Student: The target is a VWFA domain-containing protein from an unclassified cyanobacterium, and a phenylalanine in one of its loops stands out at the binding site. A 79-residue minibinder reaches it with two helices.

Target: MSETLLENRDYVVILAKSPENPQGSFLPLDRWQVASSSMVALASKCSEFDPDGITVYITDDSLKKYERVKPEQIAVLFQDFLETAPPATNKLAEALQTALDDYFARKADGQTKKNGEILIVVTDEEPQERQEVVKAIVNATHQINQDEELGIGFAQIGEHSITQGFFSSLDDDLQMAGARFDIVDTKVLETIEVNSFSQFLLDIIQD

Starting binder: FLEQLERDHDQVKENYGKRVGEFRAEYMALVAEARRQGRLTPELRAAMADVVRRQEPYRLEQTIIAKNFALQEMIALNQ

Tutor: That ring is the target's Phe26. The site also takes in a helical face running from Ser161 to Ala177, with Glu126 and Arg130 nearby. All structures and effects here come from computation, and none from experiment. Each step mutates the template, meaning the best binder so far, and is judged against it.

Student: The first step changes leucine 2 to glycine and threonine 63 to isoleucine. How does it fare?

Tutor: The pair is predicted to be advantageous and becomes the template. In the second helix, Ile63 gives up threonine's hydrogen bond to the backbone of target Ser161 but still rests against Ser161 and Gln164. Leu2 only grazed the target, and Gly2 has no lasting contact. Greasier packing at 63 may explain the gain, though neither mutation is isolated.

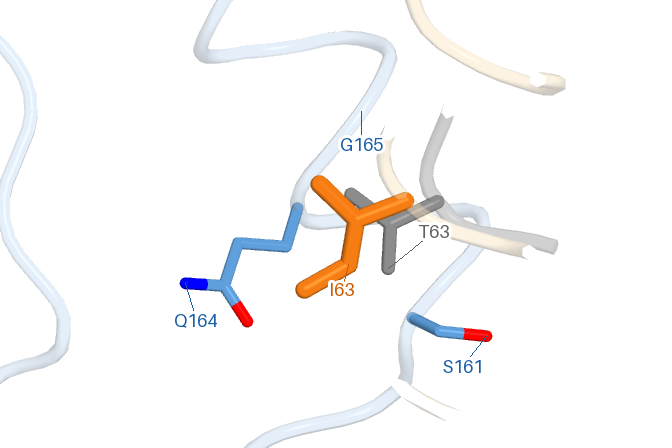
Threonine 63 to isoleucine beside target Ser161, Gln164 and Gly165, with the old side chain gray, the new one orange and the target blue. Only one of the repeated predictions is pictured each time, with dashes for its possible hydrogen bonds; only those that persist from model to model count as bonds in the text.

Student: What about glutamine 55 to tyrosine, in the second helix?

Tutor: It is predicted to be strongly advantageous and is carried forward. Both side chains touch target Phe26, but an aromatic ring probably suits that partner better than a polar amide. The binder's Tyr16 also gains hydrogen bonds to target Ser161, and its Val20 reaches target Gly24.

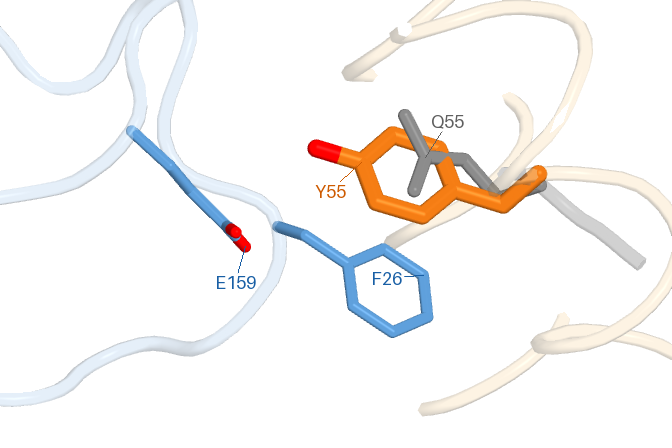
Glutamine 55 to tyrosine near target Phe26 and Glu159.

Student: And phenylalanine 23 to tyrosine with alanine 70 to glycine?

Tutor: These are predicted to be tolerated, with no gain, so the template stays. Binder Tyr23 keeps the contact with target Phe26. Gly70 lacks the methyl group that met target Phe166 and only brushes Ser169. The binder's Lys67 loses its hydrogen bond to target Ser168 but gains a salt bridge to Asp173, so the changes may offset each other.

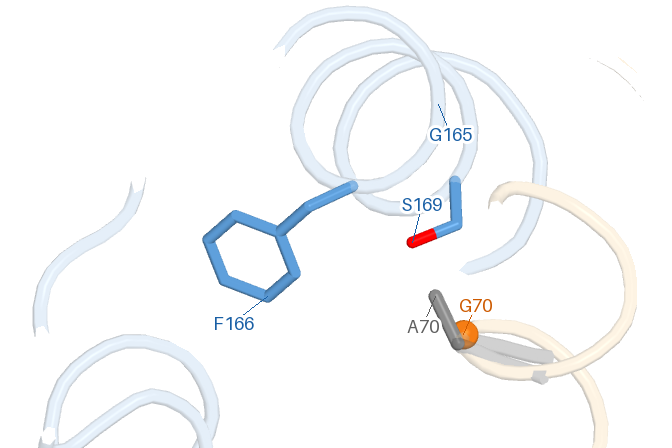
Alanine 70 to glycine near target Gly165, Phe166 and Ser169.

Student: Near the binder's end, what does asparagine 78 to aspartate do?

Tutor: The prediction is that it is tolerated, and the template is unchanged. Aspartate cannot donate asparagine's hydrogen bond to the backbone of target Met176, and touches only Ala177. That bond seems dispensable.

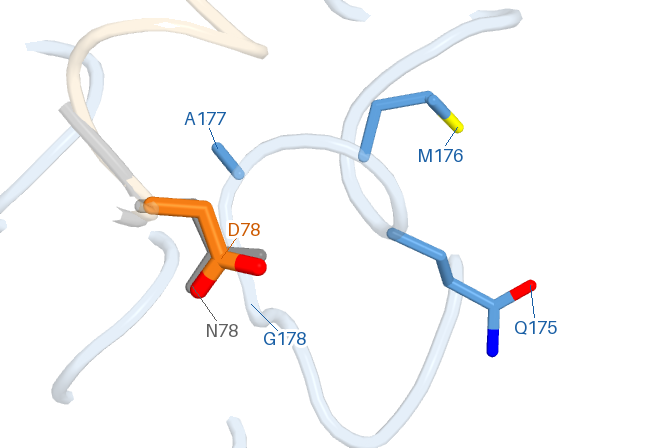
Asparagine 78 to aspartate beside target Met176 and Ala177.

Student: Next is tyrosine 55 to lysine with leucine 71 to phenylalanine.

Tutor: That is predicted to be damaging and is dropped. Phe71 retains leucine's contacts with target Ser169, Asp173 and Met176. Lys55 still touches target Phe26, but the binder's Tyr16 loses a hydrogen bond to target Ser161. As this partly reverses the earlier gain, losing the ring at 55 is the likelier cause.

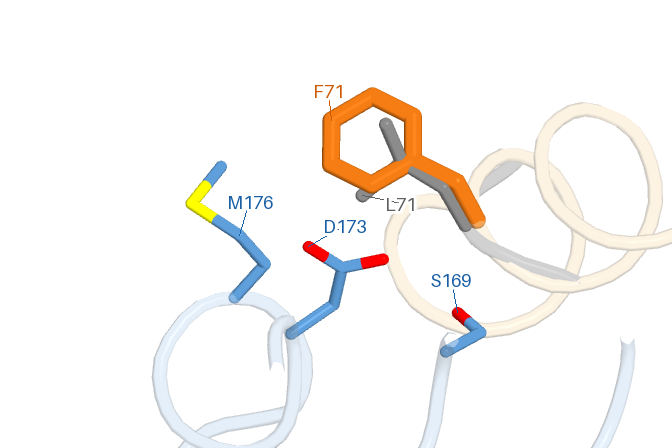
Leucine 71 to phenylalanine against target Ser169, Asp173 and Met176.

Student: How about valine 12 to tryptophan and lysine 67 to asparagine?

Tutor: They are predicted to be severely damaging, leaving no reliable bound structure. Lys67 lay along target Gly165 and Ser169, with a hydrogen bond to Ser168 and a salt bridge to Asp172. Asparagine is shorter and uncharged. Val12 only skimmed target Ile162, where tryptophan might crowd, so either could be responsible.

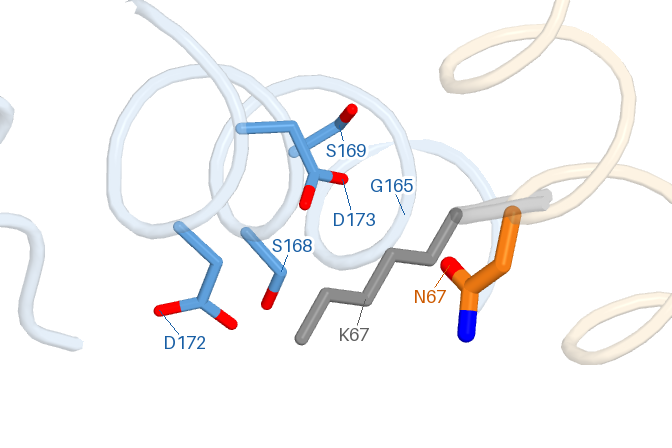
Lysine 67 to asparagine near target Ser168, Ser169 and Asp172.

Student: What follows from leucine 71 to proline with glutamate 73 to asparagine?

Tutor: Heavy damage is predicted, and the binder cannot be placed with confidence. Proline lacks a backbone amide hydrogen and probably distorts the second helix where Leu71 met target Ser169, Asp173 and Met176. Asn73 also cannot form glutamate's salt bridge with target Arg130.

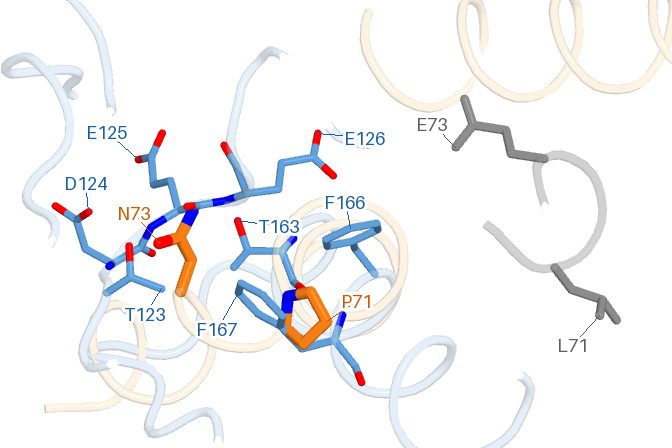
Leucine 71 to proline and glutamate 73 to asparagine, laid onto the template's pose, with target Glu126, Phe166 and Phe167.

Student: And asparagine 78 to glutamine?

Tutor: It is predicted to be tolerated, about level with the template, which stays. The longer amide still touches target Ala177 and bonds to the backbone of Gly178 instead of Met176. This end of the helix appears accommodating.

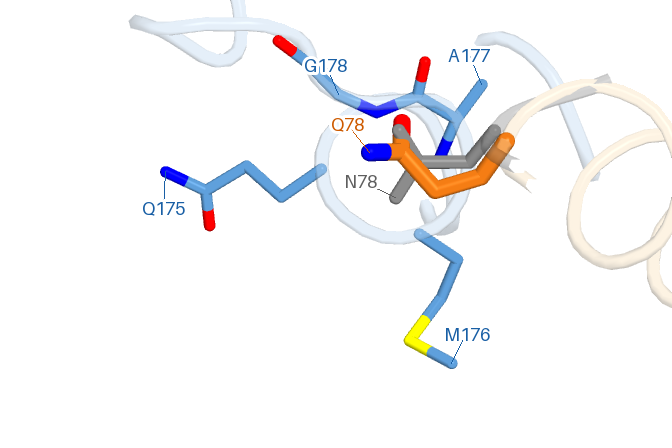
Asparagine 78 to glutamine near target Met176, Ala177 and Gly178.

Student: Now histidine 9 to arginine, tyrosine 27 to leucine and glutamine 62 to asparagine?

Tutor: Together they are predicted to be advantageous, giving a new template. In the first helix, His9 made hydrogen bonds to target Glu126 and Arg130. Arg9 forms a salt bridge with Glu126, though it lies close to the like charge of Arg130. Binder Leu27 keeps contact with target Phe26 but loses the target's own Leu27, and position 62 remains marginal. The salt bridge is a plausible contributor, but the credit cannot be divided.

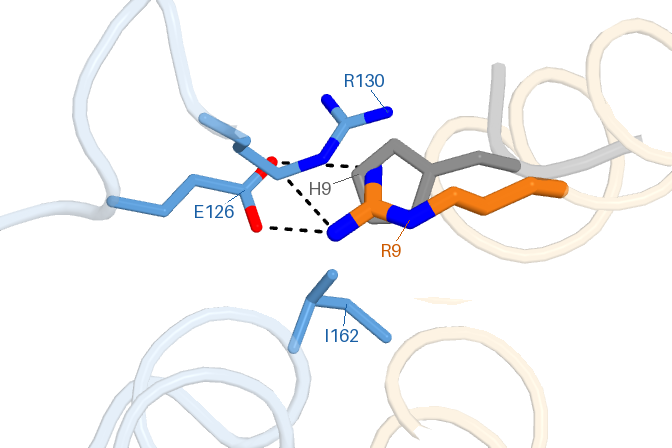
Histidine 9 to arginine near target Glu126, Arg130 and Ile162.

Student: What happens with arginine 24 to valine and isoleucine 63 to serine?

Tutor: This step is predicted to be very damaging. Both side chains shrink: Val24 keeps target Phe26 but loses Pro28, while Ser63 keeps target Ser161 but loses Gln164. The binder's Val20 and Phe23 also lose contacts with the Phe26 loop, suggesting looser packing overall.

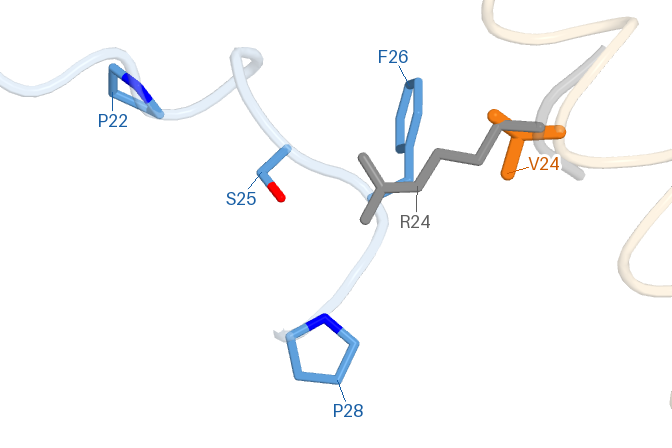
Arginine 24 to valine near target Ser25, Phe26 and Pro28.

Student: And alanine 66 to aspartate by itself?

Tutor: That mutation alone is predicted to be strongly damaging. Ala66 sat against target Ile162 and Gly165. Aspartate loses Ile162 and puts a negative charge near target Glu126, while the binder's Lys13 and Tyr16 lose contacts too. Repulsion in a close-packed spot is the likely reason.

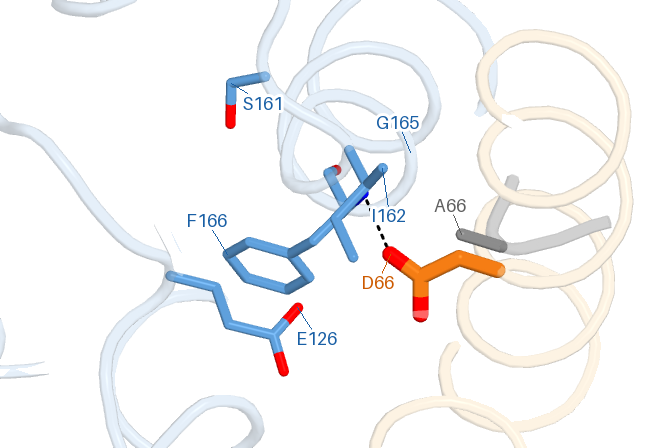
Alanine 66 to aspartate among target Glu126, Ile162 and Gly165.

Student: What of isoleucine 63 to leucine with asparagine 78 to aspartate?

Tutor: The combination is predicted to be damaging. Leu63 shifts from target Ser161 toward Gly165 while keeping Gln164, and the binder's Arg59 loses its salt bridge to target Glu159. Asp78 again loses target Met176, but it was tolerated alone on an earlier template, so leucine's shape is the likelier problem.

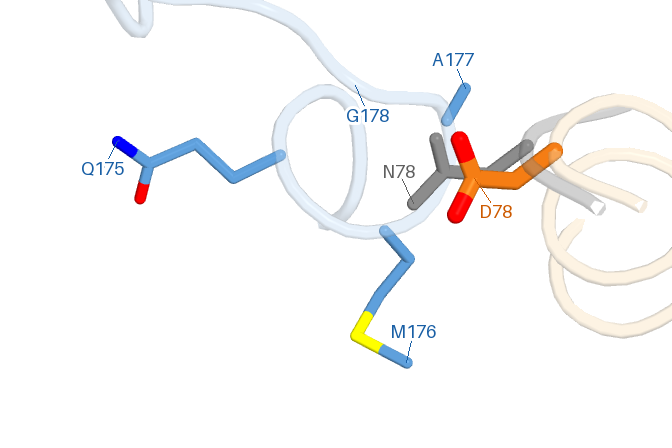
Asparagine 78 to aspartate near target Met176, Ala177 and Gly178.

Student: Next come tyrosine 16 to leucine, arginine 24 to leucine and tyrosine 55 to aspartate.

Tutor: These are predicted to be severely damaging, with no dependable complex. Leucine cannot make Tyr16's side-chain hydrogen bonds to target Ser161. Arg24 lay against target Phe26 and Pro28, and Asp55 offers Phe26 a charge in place of a ring. Any of these could contribute.

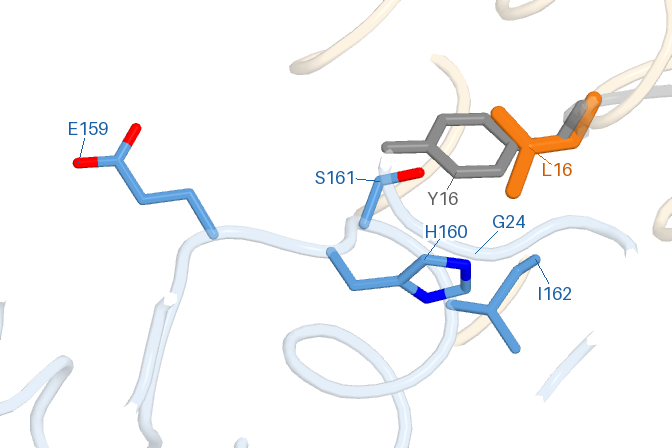
Tyrosine 16 to leucine near target His160, Ser161 and Ile162.

Student: How do isoleucine 63 to valine and glutamate 73 to asparagine fare?

Tutor: They are predicted to be tolerated, without displacing the template. Valine branches next to the backbone, as isoleucine does, and keeps target Ser161 and Gln164. Asn73 trades the salt bridge with target Arg130 for a hydrogen bond to Gln131. This points to proline as the main trouble when Asn73 appeared earlier.

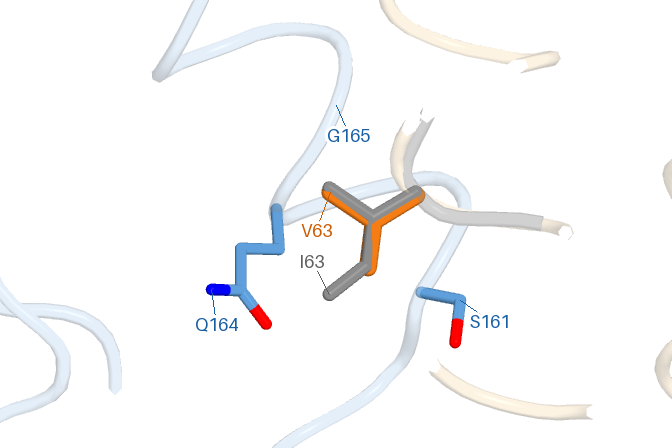
Isoleucine 63 to valine against target Ser161 and Gln164.

Student: And isoleucine 63 to threonine, glutamate 73 to proline and isoleucine 75 to methionine?

Tutor: They are predicted to be highly damaging, and no trustworthy placement emerges. Thr63 was compatible with the starting complex, and Met75 remains hydrophobic where isoleucine touched target Met176. Pro73 is the chief suspect, since it removes the bridge to target Arg130 and probably disrupts the helix.

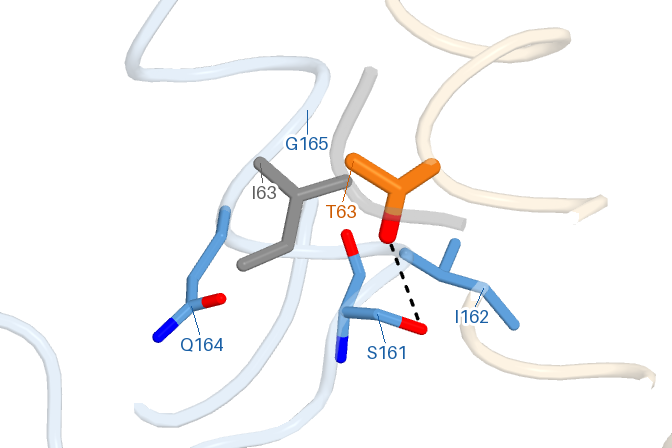
Isoleucine 63 to threonine near target Ser161, Gln164 and Gly165.

Student: What about tyrosine 55 to methionine with lysine 67 to tyrosine?

Tutor: The prediction is strongly damaging, with the binder's position left uncertain. Met55 removes the ring beside target Phe26. Tyr67 is bulky and cannot form a salt bridge with target Asp172. Their effects cannot be separated.

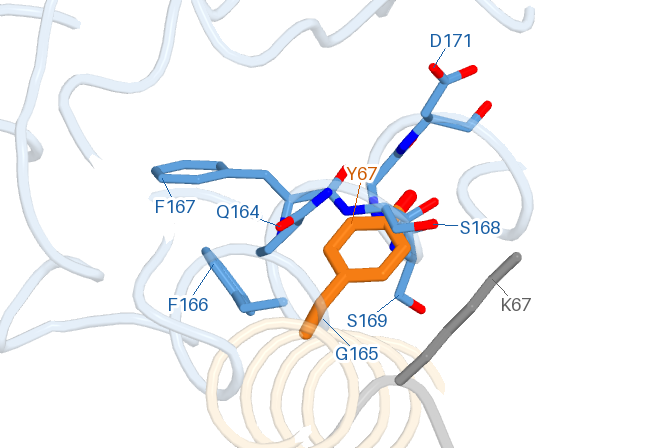
Lysine 67 to tyrosine, laid onto the template's pose, near target Gly165, Ser168 and Ser169.

Student: And methionine 28 to leucine, arginine 59 to serine and lysine 67 to methionine?

Tutor: This too is predicted to be severely damaging, without a credible bound arrangement. Met28 touched target Pro28. Ser59 and Met67 remove the charges that paired with target Glu159 and Asp172. Methionine has roughly lysine's reach, which suggests charge matters, although Lys67 is never mutated alone.

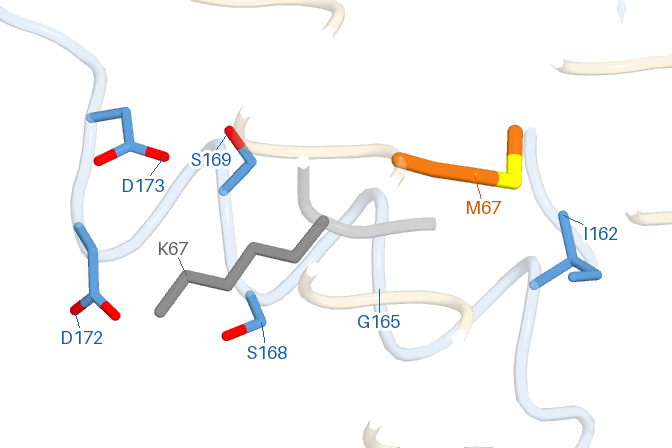
Lysine 67 to methionine, laid onto the template's pose, near target Ser168, Asp172 and Asp173.

Student: Which design comes out best?

Tutor: The template carrying Gly2, Arg9, Leu27, Tyr55, Asn62 and Ile63, which is predicted to be far better than the start and has a confidently modelled interface.

Final binder: FGEQLERDRDQVKENYGKRVGEFRAELMALVAEARRQGRLTPELRAAMADVVRRYEPYRLENIIIAKNFALQEMIALNQ

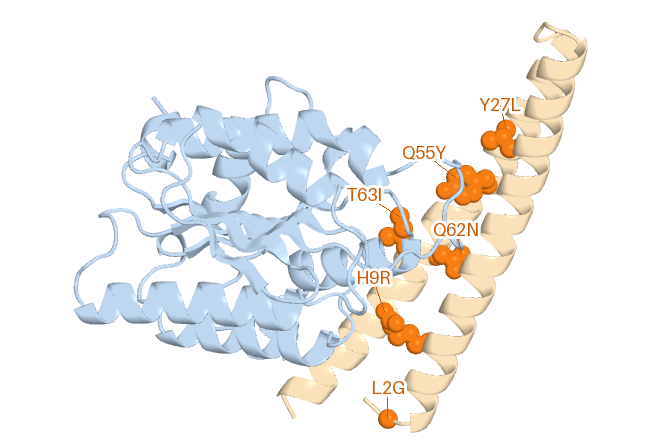
The final complex, with the target pale blue, the binder pale orange and side chains that differ from the start as orange spheres.

Student: So what does this target want from a binder?

Tutor: The predictions favor tyrosine at binder position 55, the clearest single gain, as part of a largely hydrophobic cluster around target Phe26. Along the target's helical face, they favor isoleucine or valine at 63 and a small, uncharged residue at 66. The binder's Leu71, Met74 and Leu77 extend the packing in the model, though the last two are untested.

Evidence from combined mutations also supports keeping binder Tyr16 against target Ser161, Arg24 by the target's Phe26 loop, and positive charges at 9, 59 and 67 facing target Glu126, Glu159 and Asp172. Binder positions 73 and 78 accept other polar residues. The predictions argue against aspartate at 66, proline within the second helix, and giving up the ring at 55 or the lysine at 67.